# Designing a minibinder for phosphohistidine phosphatase SixA

Target sequence: MELFLVQHAESKPKEQDPERSLTHAGVSAARQMSDWAANAGVQISQIRHSGKLRAAQTASIMAEGLAPEHGVQATQGINPLDDPTPLAEELRSQRESLMLVGHLPFLSRLAGKLLAGDPERSAVNFENAGIVCLRRTEREWSLSWAMVPRLLNSGESVL

Starting binder sequence: MSVEELKEIAERLLKNNGIKYEEVISETFEGLEIFIFPTKNYYSLVVFENGKIVAYVPFRFLKK

All structures and effects described here come from computation, not from experiment.

## The binder's fourth strand and its surroundings

True or false: Y56Q+V57N makes the starting design a weaker binder of SixA.

Prediction: True, it becomes weaker. Tyr56, in the binder's fourth strand, lies against target Leu143, Ser144 and Trp145. Gln56 keeps the backbone hydrogen bonding to target Ala146 and adds a bond to the Ser144 backbone, but packs only against Leu143. Asn57 touches target Met147, as valine did. Losing nonpolar surface probably hurts, though the two replacements cannot be judged separately.

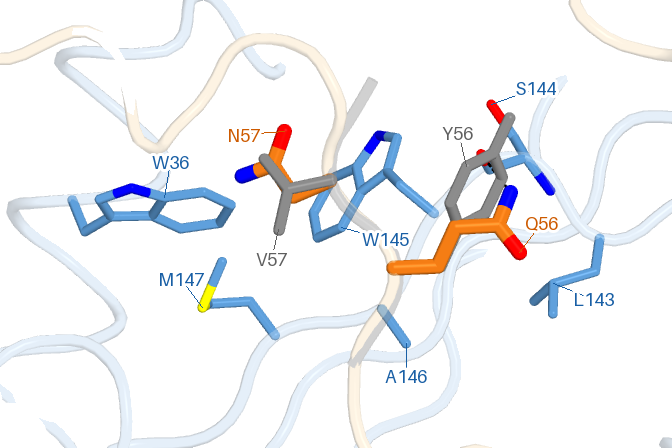
Y56Q+V57N near target Leu143, Trp145 and Met147, with old side chains gray, new ones orange and target residues blue. Throughout, dashed lines are the polar contacts of just the one model drawn; some don't hold up in repeat predictions, and the text doesn't count them.

May I ask whether the F29Q+P58V variant binds less or more avidly than the current lead, still the starting design?

Prediction: About equally avidly. Phe29, in the binder's first strand, touches target Val158, and Pro58, in a loop, touches target Trp145. Neither replacement keeps a steady contact. New contacts may compensate: binder Asn17 bonds to the target's Leu143 backbone, and binder Val57 meets target Trp36. The lead is unchanged.

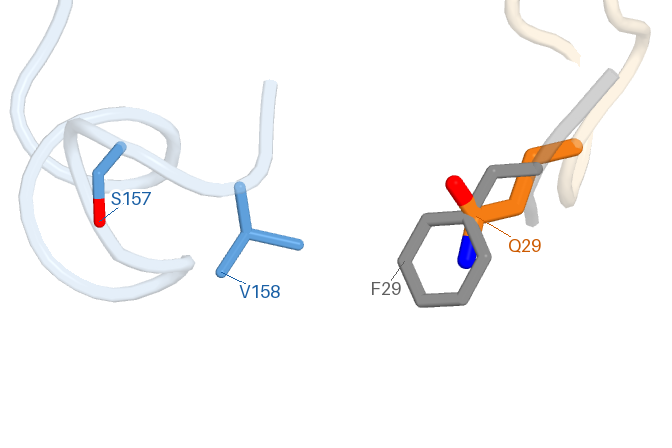
F29Q beside target Ser157 and Val158.

Would the F29H variant bind more weakly than the current lead, or more strongly?

Prediction: Probably neither, so the lead stands. Histidine also gives up the contact with target Val158, suggesting that this contact contributes little in the starting design.

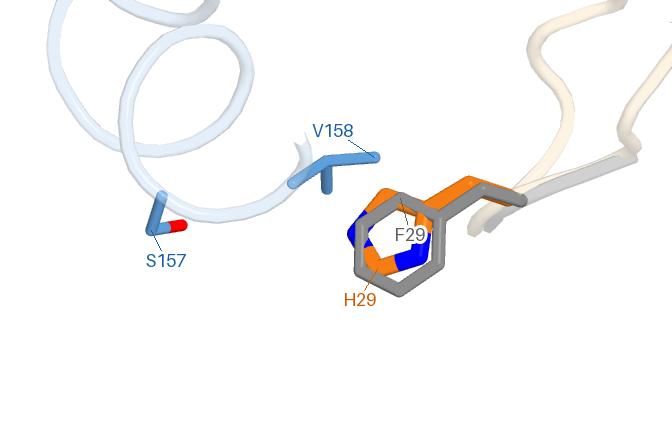
F29H beside target Ser157 and Val158.

Is V54L harmful or helpful to the complex?

Prediction: Very helpful, and this variant becomes the current lead. Both side chains pack against target Val148 from the fourth strand, but the longer leucine may fill the space better. An unfavorable approach between binder Glu49 and target Glu127, both negative, also disappears.

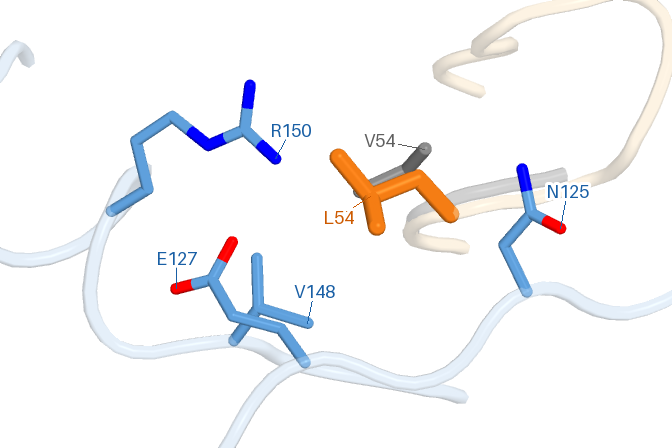
V54L among target Asn125, Glu127, Val148 and Arg150.

True or false: Y56T weakens the current lead's binding.

Prediction: True, and by a large margin. Threonine retains the backbone bonding to target Ala146 and still touches Leu143 and Trp145, but loses Ser144. Its short, branched side chain probably covers much less of this patch than an aromatic ring.

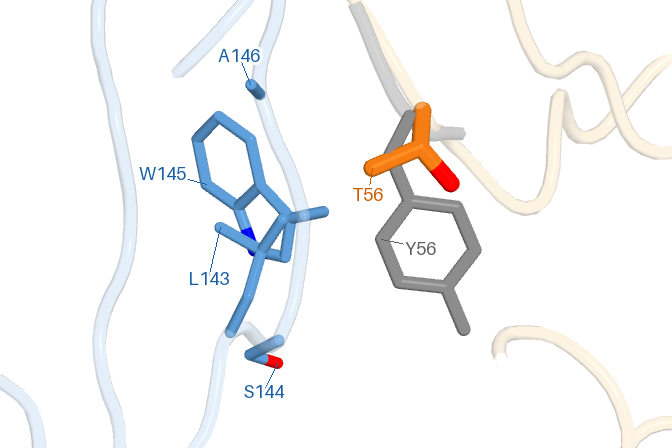
Y56T against target Leu143, Ser144, Trp145 and Ala146.

## Around target Asn125 and Arg150

Does the E49A variant bind less or more avidly than the current lead?

Prediction: Less avidly. Glu49, in the binder's third strand, forms a salt bridge with target Arg150. Alanine preserves the backbone hydrogen bond to target Asn125 but has no charge to offer, which likely explains the drop. Binder Leu13 also loses touch with target Leu143.

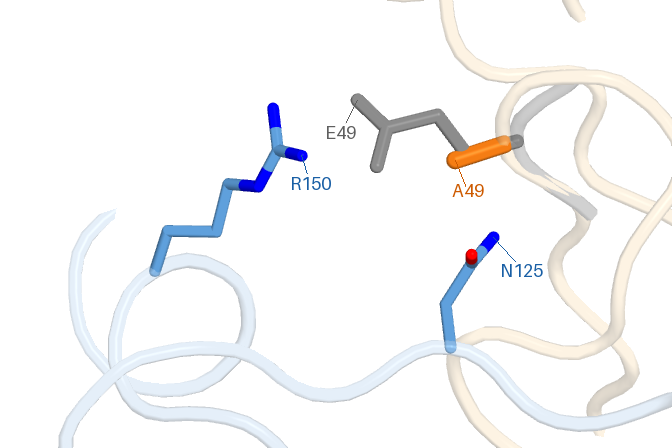
E49A near target Asn125 and Arg150.

Would the L54D variant bind more weakly than the current lead, or more strongly?

Prediction: More weakly, most likely. Aspartate gains a hydrogen bond to target Asn125 and a salt bridge with Arg150, but abandons the packing against Val148. The polar bonds apparently do not repay the lost hydrophobic contact and the cost of taking a charge out of water.

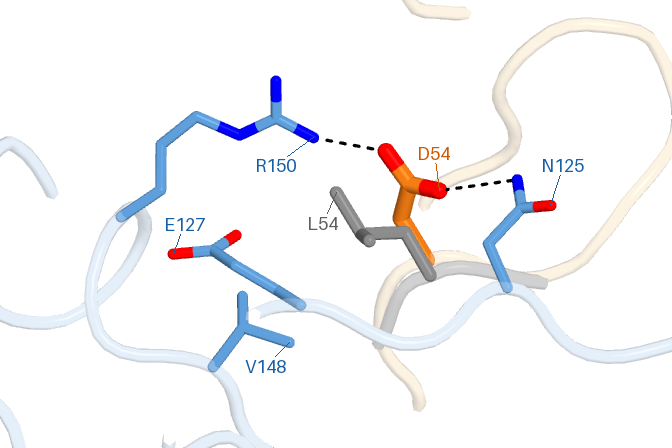
L54D among target Asn125, Glu127, Val148 and Arg150.

## The binder's helix, second strand and tail

Is L13F harmful or helpful to the complex?

Prediction: Harmful. Leu13 reaches from the binder's helix to target Leu143, whereas phenylalanine makes no steady target contact. The bulkier, stiffer ring may not fit where leucine does.

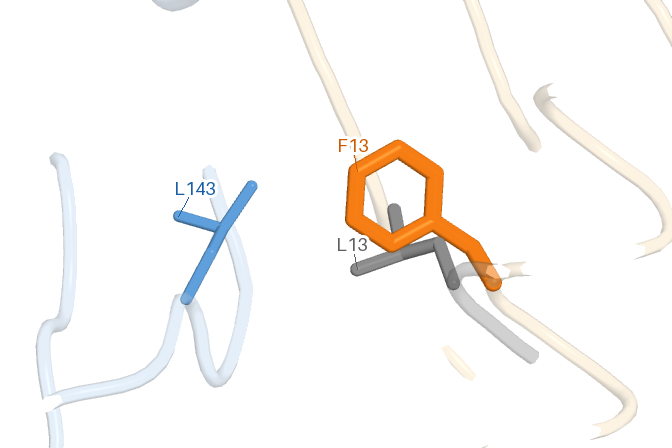
L13F near target Leu143.

True or false: I34V+I36R makes the current lead a weaker binder.

Prediction: False, it becomes stronger, and this variant takes the lead. In the Leu54 design, neither of these second-strand isoleucines steadily touches the target. Val34 and Arg36 both pack against target Val158, and arginine also hydrogen bonds to the backbone of Ser157 and Val158. Binder Phe29 gains contacts there too. Holding the target's tail plausibly explains the gain, but neither replacement can be credited alone.

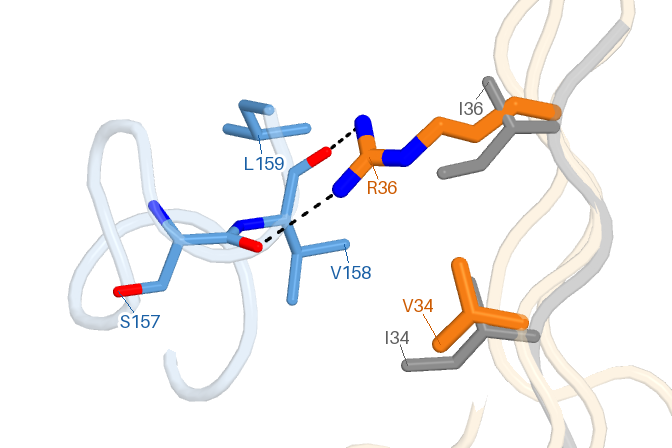
I34V+I36R beside target Ser157, Val158 and Leu159.

Can you tell whether the K64N variant binds less or more avidly than the current lead?

Prediction: About equally avidly, so Lys64 stays. Neither lysine nor asparagine makes a lasting target contact from this terminal position of the binder.

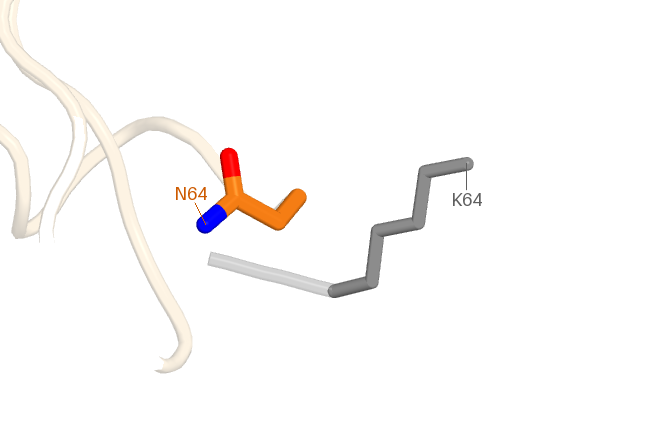
K64N, with the old binder laid onto the new pose and no target residue close enough to draw.

## Along the binder's sheet

Would the F29L+I53G variant bind more weakly than the current lead, or more strongly?

Prediction: Far more weakly. Binder Phe29 rests on target Ser154, Ser157 and Val158, while leucine only grazes the last two. In the fourth strand, Ile53 packs against target Leu143 and pairs its backbone with Ala123 and Asn125. Of these partners, glycine keeps only Asn125, and binder Val47, Glu49 and Lys52 lose contacts too. Flexible glycine may loosen the strand pairing, although F29L could share the blame.

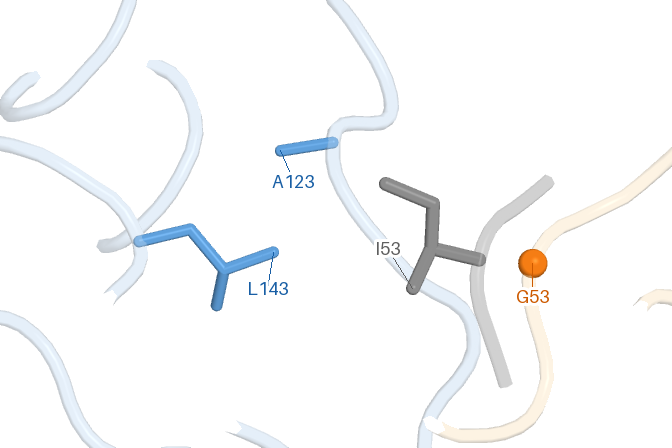
I53G near target Ala123 and Leu143.

Is L45A+E49K harmful or helpful to the complex?

Prediction: Roughly neutral, and neither replacement is kept. In the third strand, Leu45 packs against target Val158, whereas alanine just brushes Leu159. Lys49 trades the salt bridge with target Arg150 for one with Glu127, while sitting near the like charge of Arg150. With both charges nearby, position 49 may find a partner either way, though rearranged contacts at the target's tail complicate the comparison.

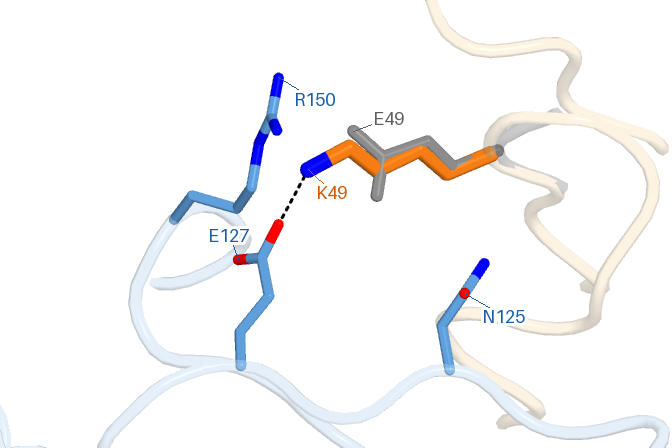
E49K among target Asn125, Glu127 and Arg150.

True or false: Y56F weakens the current lead's binding.

Prediction: False, it strengthens it, and this variant becomes the lead. Phenylalanine keeps the packing against target Leu143, Ser144 and Trp145 and the backbone bonding to Ala146, so the contacts do not explain the gain. Perhaps tyrosine's hydroxyl, which has no target partner, is costly to bury.

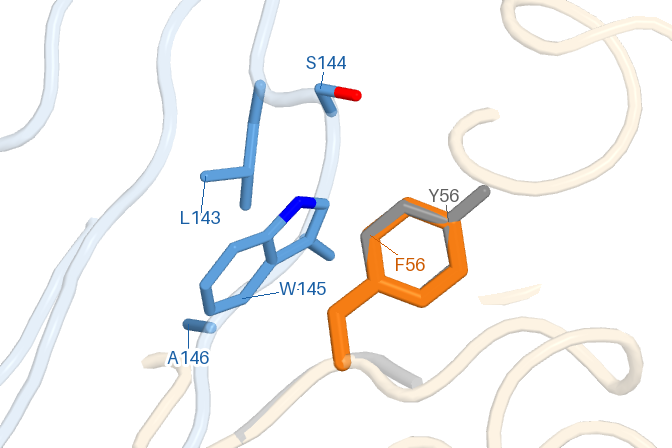
Y56F against target Leu143, Ser144, Trp145 and Ala146.

May I ask whether the A55K variant binds less or more avidly than the current lead?

Prediction: Less avidly. Ala55, in the fourth strand, touches target Leu151. Lysine keeps that contact, adds Met147 and hydrogen bonds to the backbone of Leu151 and Leu159. However, binder Val34 and Arg36 stop packing against target Val158, and Phe29 leaves target Ser157. The long, charged side chain may displace the target's tail.

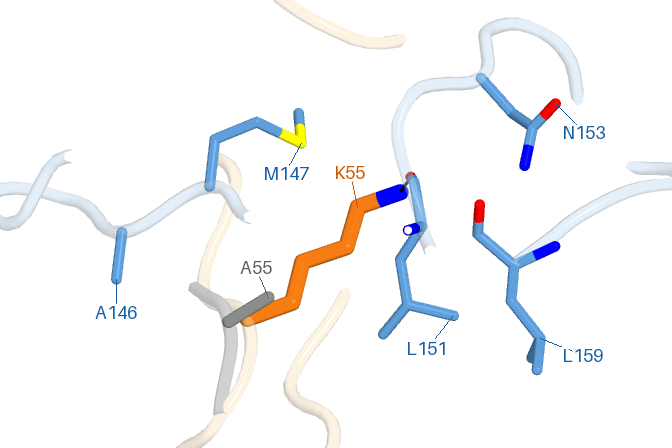
A55K near target Met147, Leu151 and Leu159.

Would the K52V+F56E variant bind more weakly than the current lead, or more strongly?

Prediction: Far more weakly, with no reliable bound arrangement found. In the lead, binder Lys52 lies along target Ala123, Val124 and Asn125, and Phe56 covers Leu143, Ser144 and Trp145. A charge on that largely nonpolar patch is a plausible cause, but the new contacts are unknown and K52V may contribute.

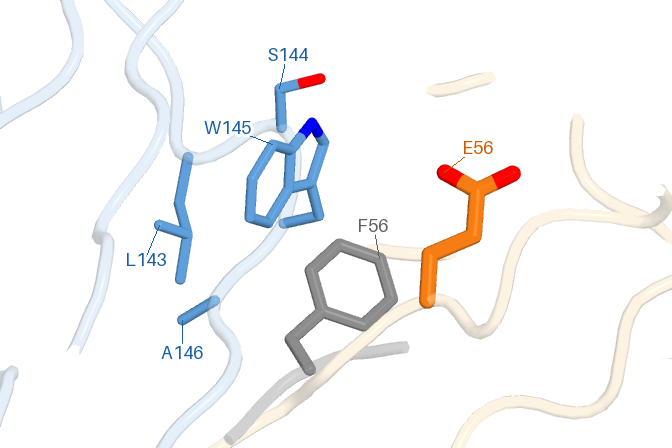
F56E, laid onto the earlier design's pose, near target Leu143, Ser144, Trp145 and Ala146.

Is E27S+I53W harmful or helpful to the complex?

Prediction: Very harmful. Glu27, in the binder's first strand, only skims target Ser157, and serine makes no steady contact. Trp53 keeps isoleucine's backbone pairing and Leu143 contact, and adds packing against target Ala123 and Val124. The contacts offer no clear explanation. Tryptophan may be too bulky here, but its effect is not isolated.

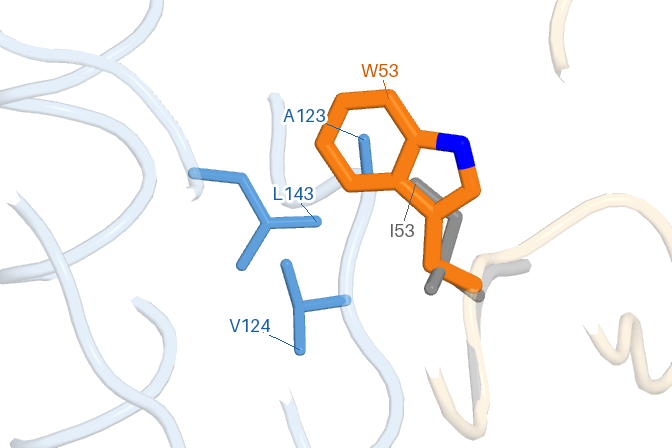
I53W among target Ala123, Val124 and Leu143.

## What SixA wants from a binder

The best design carries I34V+I36R+V54L+Y56F. It is predicted to bind far better than the starting design, with a confidently modelled interface.

Final binder sequence: MSVEELKEIAERLLKNNGIKYEEVISETFEGLEVFRFPTKNYYSLVVFENGKILAFVPFRFLKK

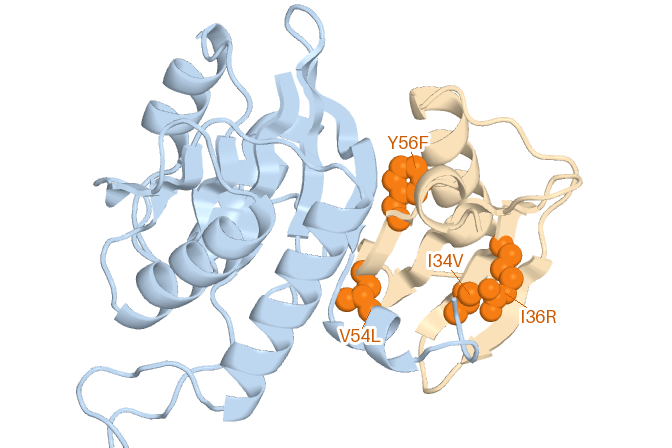
The final complex, with the target pale blue, the binder pale orange and side chains that differ from the start as orange spheres.

The predictions favor a binder whose fourth strand pairs its backbone with target Ala123, Asn125 and Ala146 and presents well-fitting hydrophobic side chains. Binder position 54 prefers leucine against target Val148, and position 56 an aromatic ring, ideally phenylalanine, over Leu143 and Trp145. Position 53 does best with isoleucine among the residues tried, and position 55 with a small alanine.

Around this strand, the predictions favor binder Leu13 against target Leu143, a charged partner at position 49 such as glutamate for target Arg150, and the binder's Val34 and Arg36 together at the target's tail.

They argue against small or polar residues at binder position 56, aspartate at 54, lysine at 55, alanine at 49 and phenylalanine at 13. Glycine and tryptophan at 53 also look risky, though each appears only alongside another replacement. Extra hydrogen bonds and salt bridges are not expected to help when they come at the expense of good packing.